Engineer: The target is a DUF4913 domain-containing protein from Micrococcaceae, possibly just one domain of it. Its sequence is MSETAGETPELSEQDLIDNFVDWVEAFIHDIEAVTDDENTRYWCPQWWNHPEAVTRLRALYEEYVRAEDENTLSGWYIYHWDVHAKTLFSPTGPFELCRDRHHFFNRQDTYTPRLVTEAVPNGWAP
The starting binder, an 84-residue helical minibinder, is DPFIRELIRMAEAILEELRRTGRVSDHEVFATLLRIKLRLVARRRASEDFLEAWRRIRREYKTGEGFSRERAILAVLRYLRSRL

Structure prediction before any mutation:
């Protein structure tokens, strides 16, 4: 029988999602909104409705947690944040249609249009 | 335990600043406590009791109802000090 005070229980999927969401909200709160034409940071208050943004923020979060635990946050900014932020906030990035408000593409509240693919031909090989 | 002592220093520093200046925002407190929580979780040092306390702090902060900067910091400090 193993009883240990202080051990972290297995976190539910919702707990893990909450950790990620809380981090994004706290971190983004400290990002300055630059509204100069050449320095505008494109962002959507409904960032969770942009799958590419969610994917990038998830990756940033996971590396942030590791970097803070290892005391290597400076590297995190240089090697992870600077690269992703350039895309995330770009006027040609995932938030291109949003600035201070989420752009609804249609009544169904569908997300930003996605790239499409056709079926790969039978027999194709790289 | 140097890990726990470092987290205590983080919480004490923000508490001292809050008491001295009164100019520590709700966000600054929550973000600091979130950093402490995430570090505890990463090393599997967040007990169930702590996680329940954290969920209360989180709910108060997110809803804007009942959140107290000093009470939240002291709750986290109480846990950390119990782990020395």
């Amino acid at each position: 029988m193993s009883e240990t005070a202080g051990e972290t229980p297995e976190l539910s999927e919702q707990d893990l999602i909450d950790n990620f969401v809380d981090w994004v909200e706290a971190f983004i709160h400290d990002i300055e909104a630059v509204t100069d034409d050449e320095n505008t940071r494109y962002w959507c208050p409904q960032w969770w409705n942009h799958p590419e943004a969610v994917t990038r923020l998830r990756a940033l979060y996971e590396e942030y947690v590791r970097a803070e635990d290892e005391n290597t946050l400076s590297g995190w900014y240089i090697y992870h944040w600077d690269v992703h932020a350039k895309t995330l906030f770009s006027p040609t990035g995932p938030f291109e249609l949003c600035r201070d408000r989420h752009h609804f593409f249609n009544r169904q509240d569908t997300y930003t249009p996605r790239l499409v693919t056709e079926a790969v031909p039978n027999g194709w090989a790289p | 335990d140097p890990f726990i002592r470092e987290l205590i220093r983080m919480a004490e520093a923000i508490l001292e600043e809050l008491r001295r200046t009164g100019r520590v925002s709700d966000h600054e407190v929550f973000a600091t406590l979130l950093r402490i929580k995430l570090r505890l979780v990463a090393r599997r040092r967040a007990s169930e009791d702590f996680l329940e306390a954290w969920r209360r702090i989180r709910r108060e902060y997110k809803t804007g109802e009942g959140f107290s900067r000093e009470r939240a910091i002291l709750a986290v400090l109480r846990y950390l000090r119990s782990r020395l």
Where does it sit?

Analyst: On an acidic helical surface, spanning target Asp15 to Asp30 and Tyr61 to Asp69, and on the loop around target Thr8. Every structure and outcome here is a computed prediction, not a laboratory measurement.

Engineer: The first candidate has serine in place of Lys37, a binder helix 2 residue that hydrogen-bonds to target Asn19. What happens to affinity?

Analyst: Predicted affinity falls sharply. Serine is probably too short to reach Asn19, and contacts with the target loop rearrange, several disappearing.

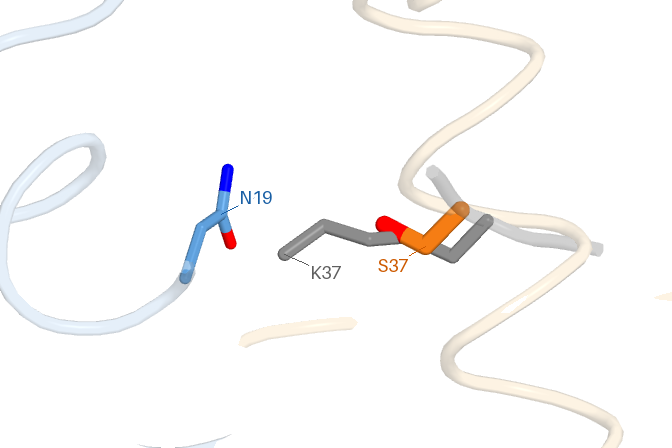
Serine in place of Lys37 near target Asn19, with the old side chain gray, the new orange and target residues blue. Each close-up shows one of several predicted models, with close polar atoms joined by dashes; the text follows the consensus of the predictions, so the two can differ.

Engineer: True or false: glycine in place of Ala46, a loop residue hydrogen-bonded to target Thr8 through backbone, changes binding very little.

Analyst: False; modelled binding deteriorates. Both this bond and neighboring Arg45's bond to Thr8 vanish, perhaps because glycine loosens the binder's loop.

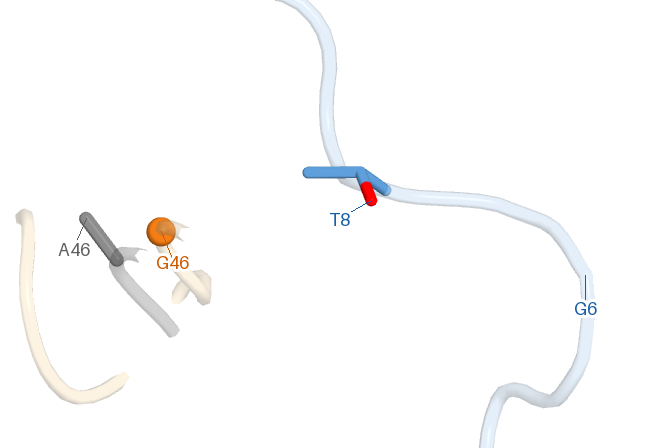
Glycine in place of Ala46, near target Gly6 and Thr8.

Engineer: Take proline in place of Lys37, tyrosine in place of Arg45 and arginine in place of Ala46, altering partners of target Asn19 and Thr8. Is that worse than the incumbent, our best so far?

Analyst: Yes, it is predicted to be far worse, with no reliable placement on the target. Proline may disrupt helix 2, though it isn't isolated.

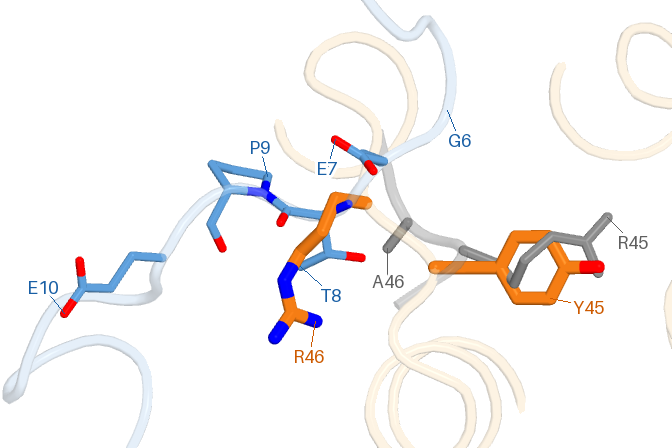
Arginine at 46 and tyrosine at 45, laid onto the earlier pose beside target Gly6 through Glu10.

Engineer: Loop residue Arg44 bonds backbone to backbone with target Thr8. Does leucine in place of Arg44 gain affinity?

Analyst: No, it greatly reduces computed affinity. Leucine rests against Thr8 without the hydrogen bonds, and nonpolar contact seems a poor replacement.

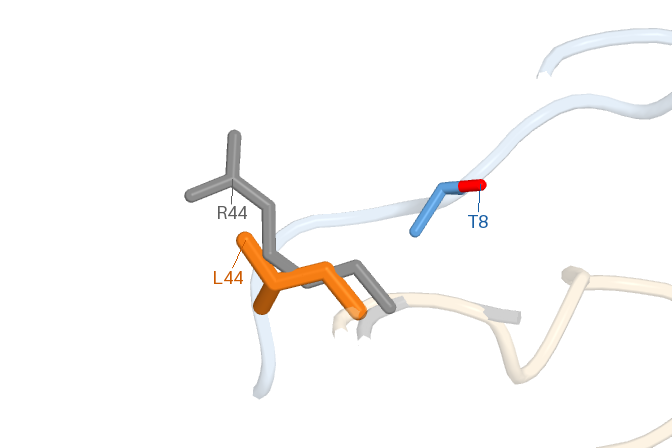
Leucine in place of Arg44, beside target Thr8.

Engineer: What happens with histidine in place of Ala42, which only grazes target Val65 from helix 2?

Analyst: Predicted affinity rises greatly, making this the incumbent. Histidine lies against target Val65 and Asp69, and binder Leu38 now meets target Trp23. The ring probably fills space that alanine leaves empty.

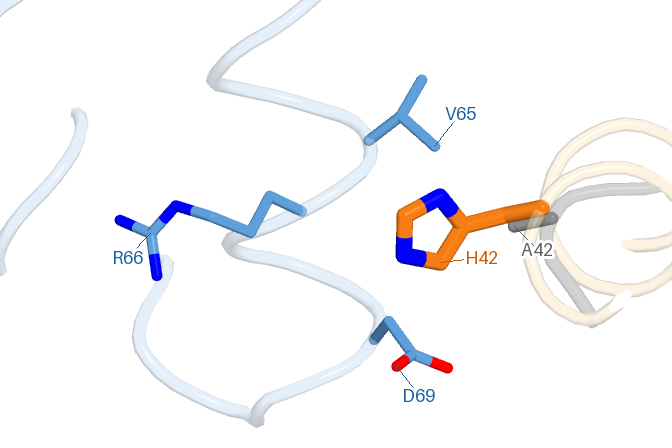
Histidine in place of Ala42, near target Val65, Arg66 and Asp69.

Engineer: Next come tyrosine in place of Leu34, which rests on target Asp22, serine in place of Lys37 and glutamine in place of His42. True or false: binding changes little.

Analyst: False; modelled binding deteriorates badly, and the pose is uncertain. Ser37 is already costly alone, so the other substitutions can't be judged.

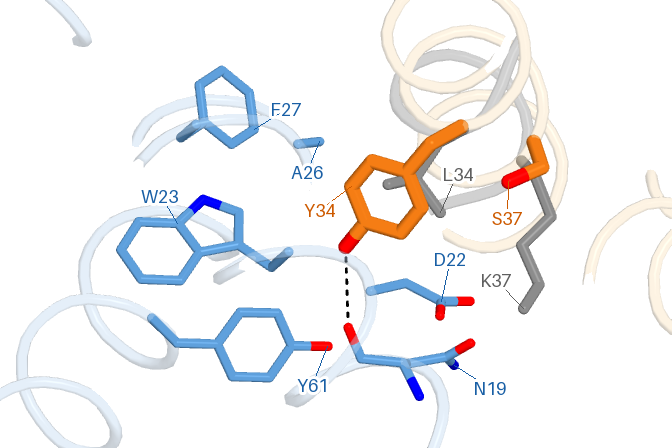
Tyrosine at 34 and serine at 37, with target residues including Asn19, Asp22 and Trp23.

Engineer: Consider alanine in place of Phe3, threonine in place of Leu40 and serine in place of Arg44. Phe3 brushes target Asp69, Leu40 brushes target Thr8, and Arg44 bonds to Thr8. Is this worse?

Analyst: Yes, far worse in the prediction. None of the replacements holds a steady contact, and binder His42 and Arg43 stop packing against Asp69. Smaller residues may also weaken the fold.

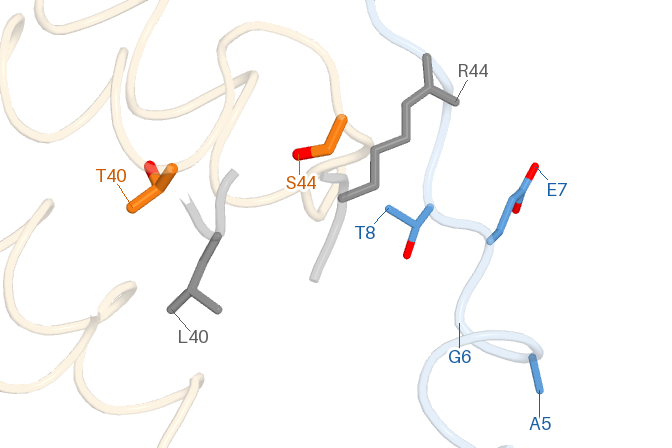
Serine at 44 and threonine at 40, beside target Ala5 through Thr8.

Engineer: Is there a gain from threonine in place of Ser25, a loop residue without target contact, glutamate in place of His42 and glycine in place of Arg44?

Analyst: No, computed affinity drops. Glu42 still touches target Val65 and Asp69, and Gly44 makes backbone bonds to target Glu7 and Thr8. Charge repulsion between Glu42 and Asp69 is one possible cause.

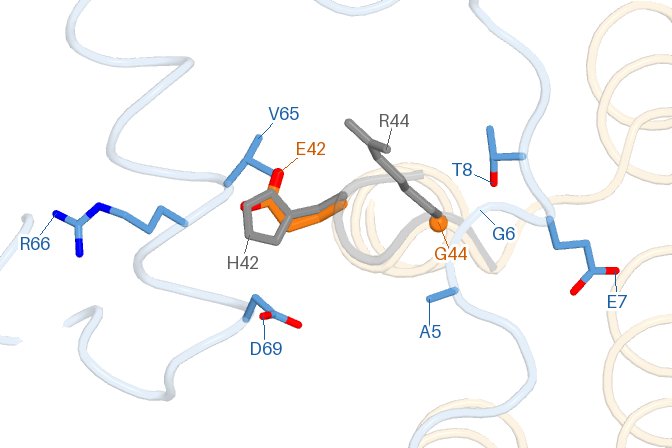
Glycine at 44 and glutamate at 42, with target residues including Glu7, Thr8, Val65 and Asp69.

Engineer: Binder Arg35 and Arg83 form salt bridges with target Glu68 and Glu7, while Leu38 nestles against target Asn19, Trp23 and Tyr61. What happens with tyrosine in place of both Arg35 and Leu38, and histidine in place of Arg83?

Analyst: Predicted affinity falls steeply, with no trustworthy pose. Lost positive charge and crowding at 38 are both plausible.

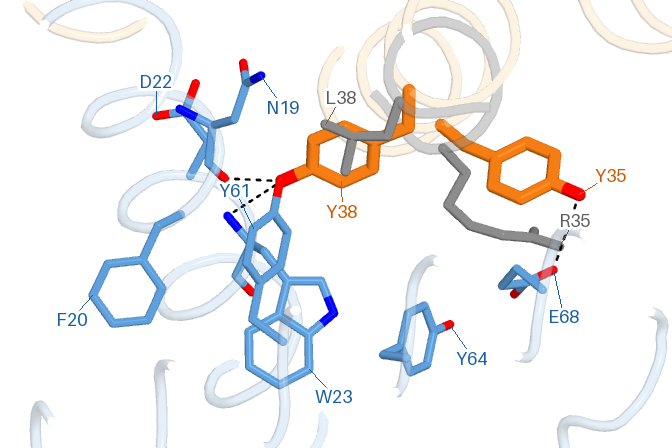
Tyrosines at 38 and 35, with target residues including Trp23, Tyr61 and Glu68.

Engineer: Now lysine in place of Arg39, aspartate in place of Ser47 and methionine in place of Tyr79. Arg39 leans on target Glu68, Ser47 skims target Glu7 and Pro9, and Tyr79 has no steady contact. True or false: little changes.

Analyst: False; modelled binding weakens. Lys39 adds a bond to Glu68's backbone, but binder Arg45 loses Thr8 and Glu48 loses Pro9. Asp47 may suit the acidic target loop poorly.

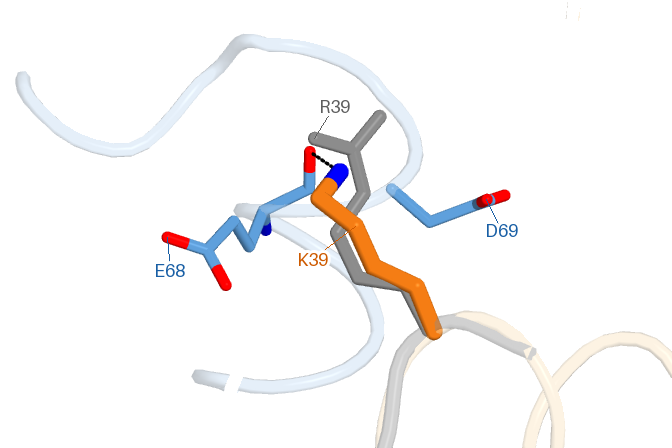
Lysine in place of Arg39, near target Glu68 and Asp69.

Engineer: Is the candidate worse with glutamine in place of Glu60, a helix 3 residue with no steady target contact?

Analyst: No, predicted binding is about equivalent, and the incumbent stays. Glutamine makes no contact either, so this charge seems unimportant.

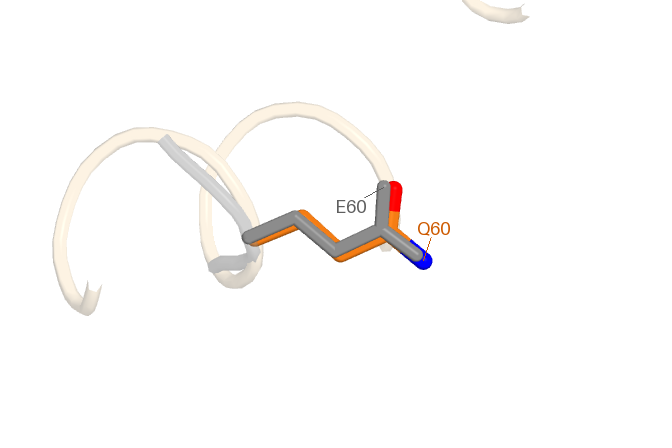
Glutamine in place of Glu60, with no target residue close enough to draw.

Engineer: Is valine in place of His42, against target Val65 and Asp69, a gain-of-affinity substitution?

Analyst: No, it lowers expected affinity. Valine touches both, but binder Leu38 loses target Trp23. Merely reaching this patch seems insufficient; histidine's shape or polarity may matter.

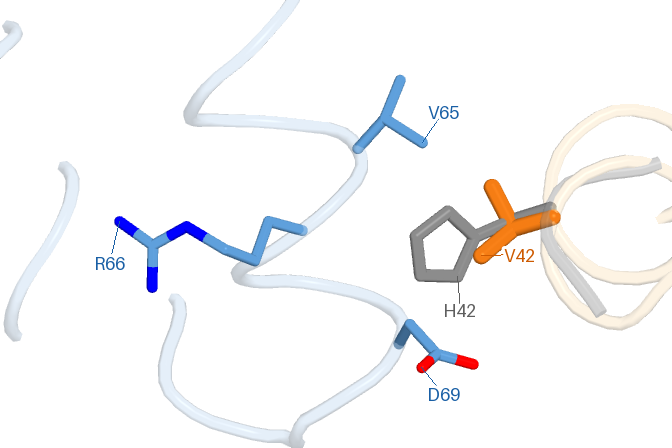
Valine in place of His42, near target Val65, Arg66 and Asp69.

Engineer: What happens with lysine in place of each of Ala31, Arg39 and Arg45? They respectively graze target Ala26, lean on Glu68 and bond to Thr8.

Analyst: Computed affinity holds about steady, so the incumbent stays. Lys31 and Lys39 form salt bridges with target Asp30 and Glu68, and Lys45 keeps the Thr8 bond. Binder Leu38 loses Trp23, possibly offsetting any benefit.

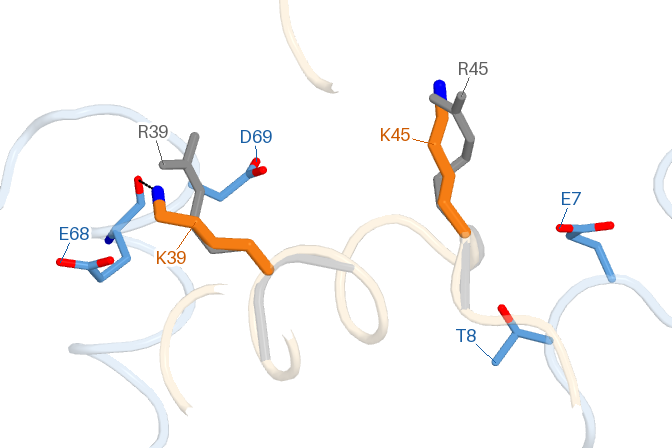
Lysines at 45 and 39 near target Glu7, Thr8, Glu68 and Asp69, with the old binder laid onto the new pose.

Engineer: Take isoleucine in place of both Leu40 and Leu51, and lysine in place of Arg58. The leucines touch target Thr8 faintly and Pro9 firmly; Arg58, on helix 3, pairs with target Asp18 and Asp22. True or false: binding barely changes.

Analyst: False; predicted binding deteriorates greatly. Ile51 keeps Pro9, but Ile40 drops Thr8 and Lys58 holds only Asp22. Arginine's broader charged group may span the aspartates better, though the isoleucines could contribute.

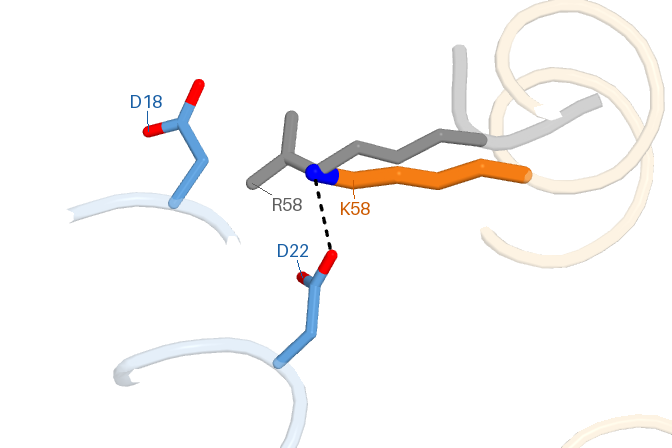
Lysine in place of Arg58, near target Asp18 and Asp22.

Engineer: Consider tyrosine in place of Lys37, the partner of target Asn19, with glutamine in place of Glu60 and alanine in place of Arg71, both outside the interface. Is this worse?

Analyst: No, it is predicted to bind better and becomes the incumbent. Tyr37 both hydrogen-bonds to Asn19 and lies against it, while binder Phe30 gains target Asp22. Tyrosine is the likeliest contributor, since Gln60 alone changes little, but Ala71 can't be excluded.

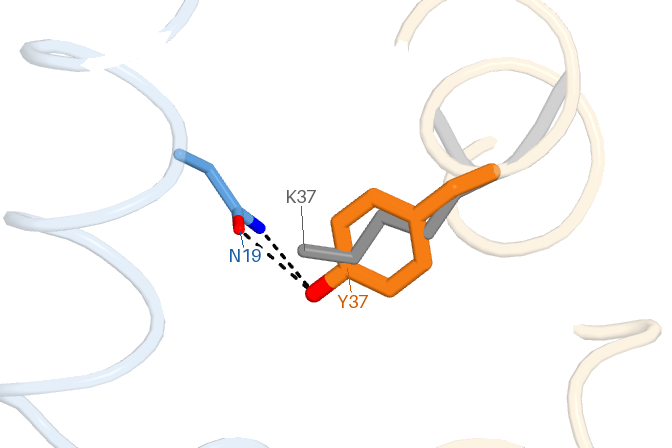
Tyrosine in place of Lys37, beside target Asn19.

Engineer: Is there a gain from isoleucine in place of Phe30, tyrosine in place of Ser47 and lysine in place of Arg58? Those touch target Asp22, the edge of the target loop, and Asp18 with Asp22, respectively.

Analyst: No, modelled affinity drops sharply. Ile30 loses its contact, and Lys58 again misses Asp18. Tyr47 meets target Glu7 and Thr8, but binder Arg45 and Ala46 lose their Thr8 bonds. Any of these could matter.

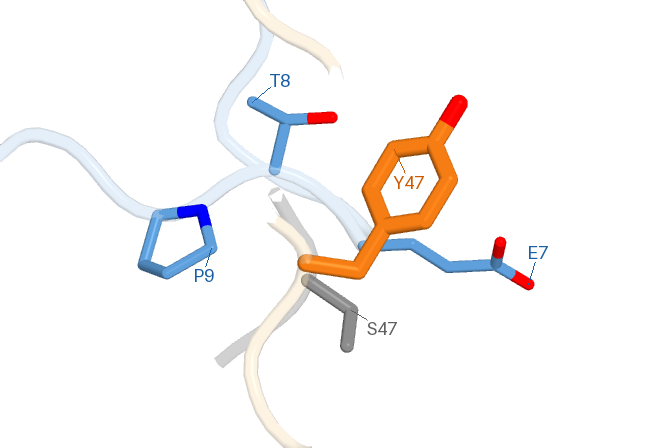
Tyrosine in place of Ser47, near target Glu7, Thr8 and Pro9.

Engineer: What happens with methionine in place of Glu6, on helix 1 without steady target contact?

Analyst: Predicted affinity is essentially unchanged, and the incumbent stays. Methionine doesn't engage the target either.

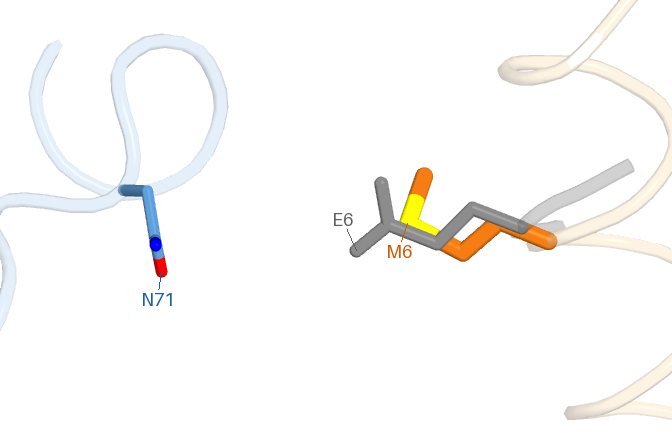
Methionine in place of Glu6, near target Asn71.

Engineer: Which design is best overall?

Analyst: The one carrying Tyr37, His42, Gln60 and Ala71, with a confidently modelled interface and far better predicted binding than the start. Its sequence is DPFIRELIRMAEAILEELRRTGRVSDHEVFATLLRIYLRLVHRRRASEDFLEAWRRIRRQYKTGEGFSREAAILAVLRYLRSRL

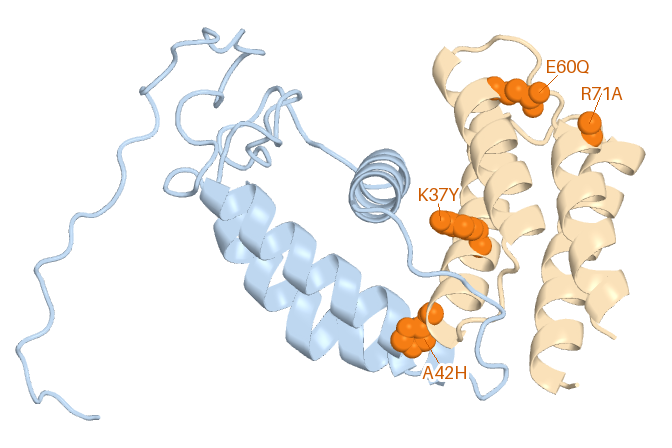
The final complex, target pale blue and binder pale orange, with side chains that differ from the start as orange spheres.

Engineer: So what does this target want?

Analyst: The predictions favor histidine at binder position 42, against target Val65 and Asp69, and a long hydrogen-bonding residue at 37, probably best as tyrosine, against target Asn19. They support keeping Leu38 against target Trp23 and Tyr61, and Arg44 through Ala46 bonded to target Thr8.

Positive side chains meet the target's acids: Arg35 at Glu68, Arg43 at Asp69, Arg55 at Asp15, and Arg58 across Asp18 and Asp22, although none is changed alone. The predictions argue against serine at 37, valine at 42, leucine at 44 and glycine at 46. Less certainly, since these come only in combinations, they advise avoiding lysine at 58, proline in helix 2 and new negative charge facing the target.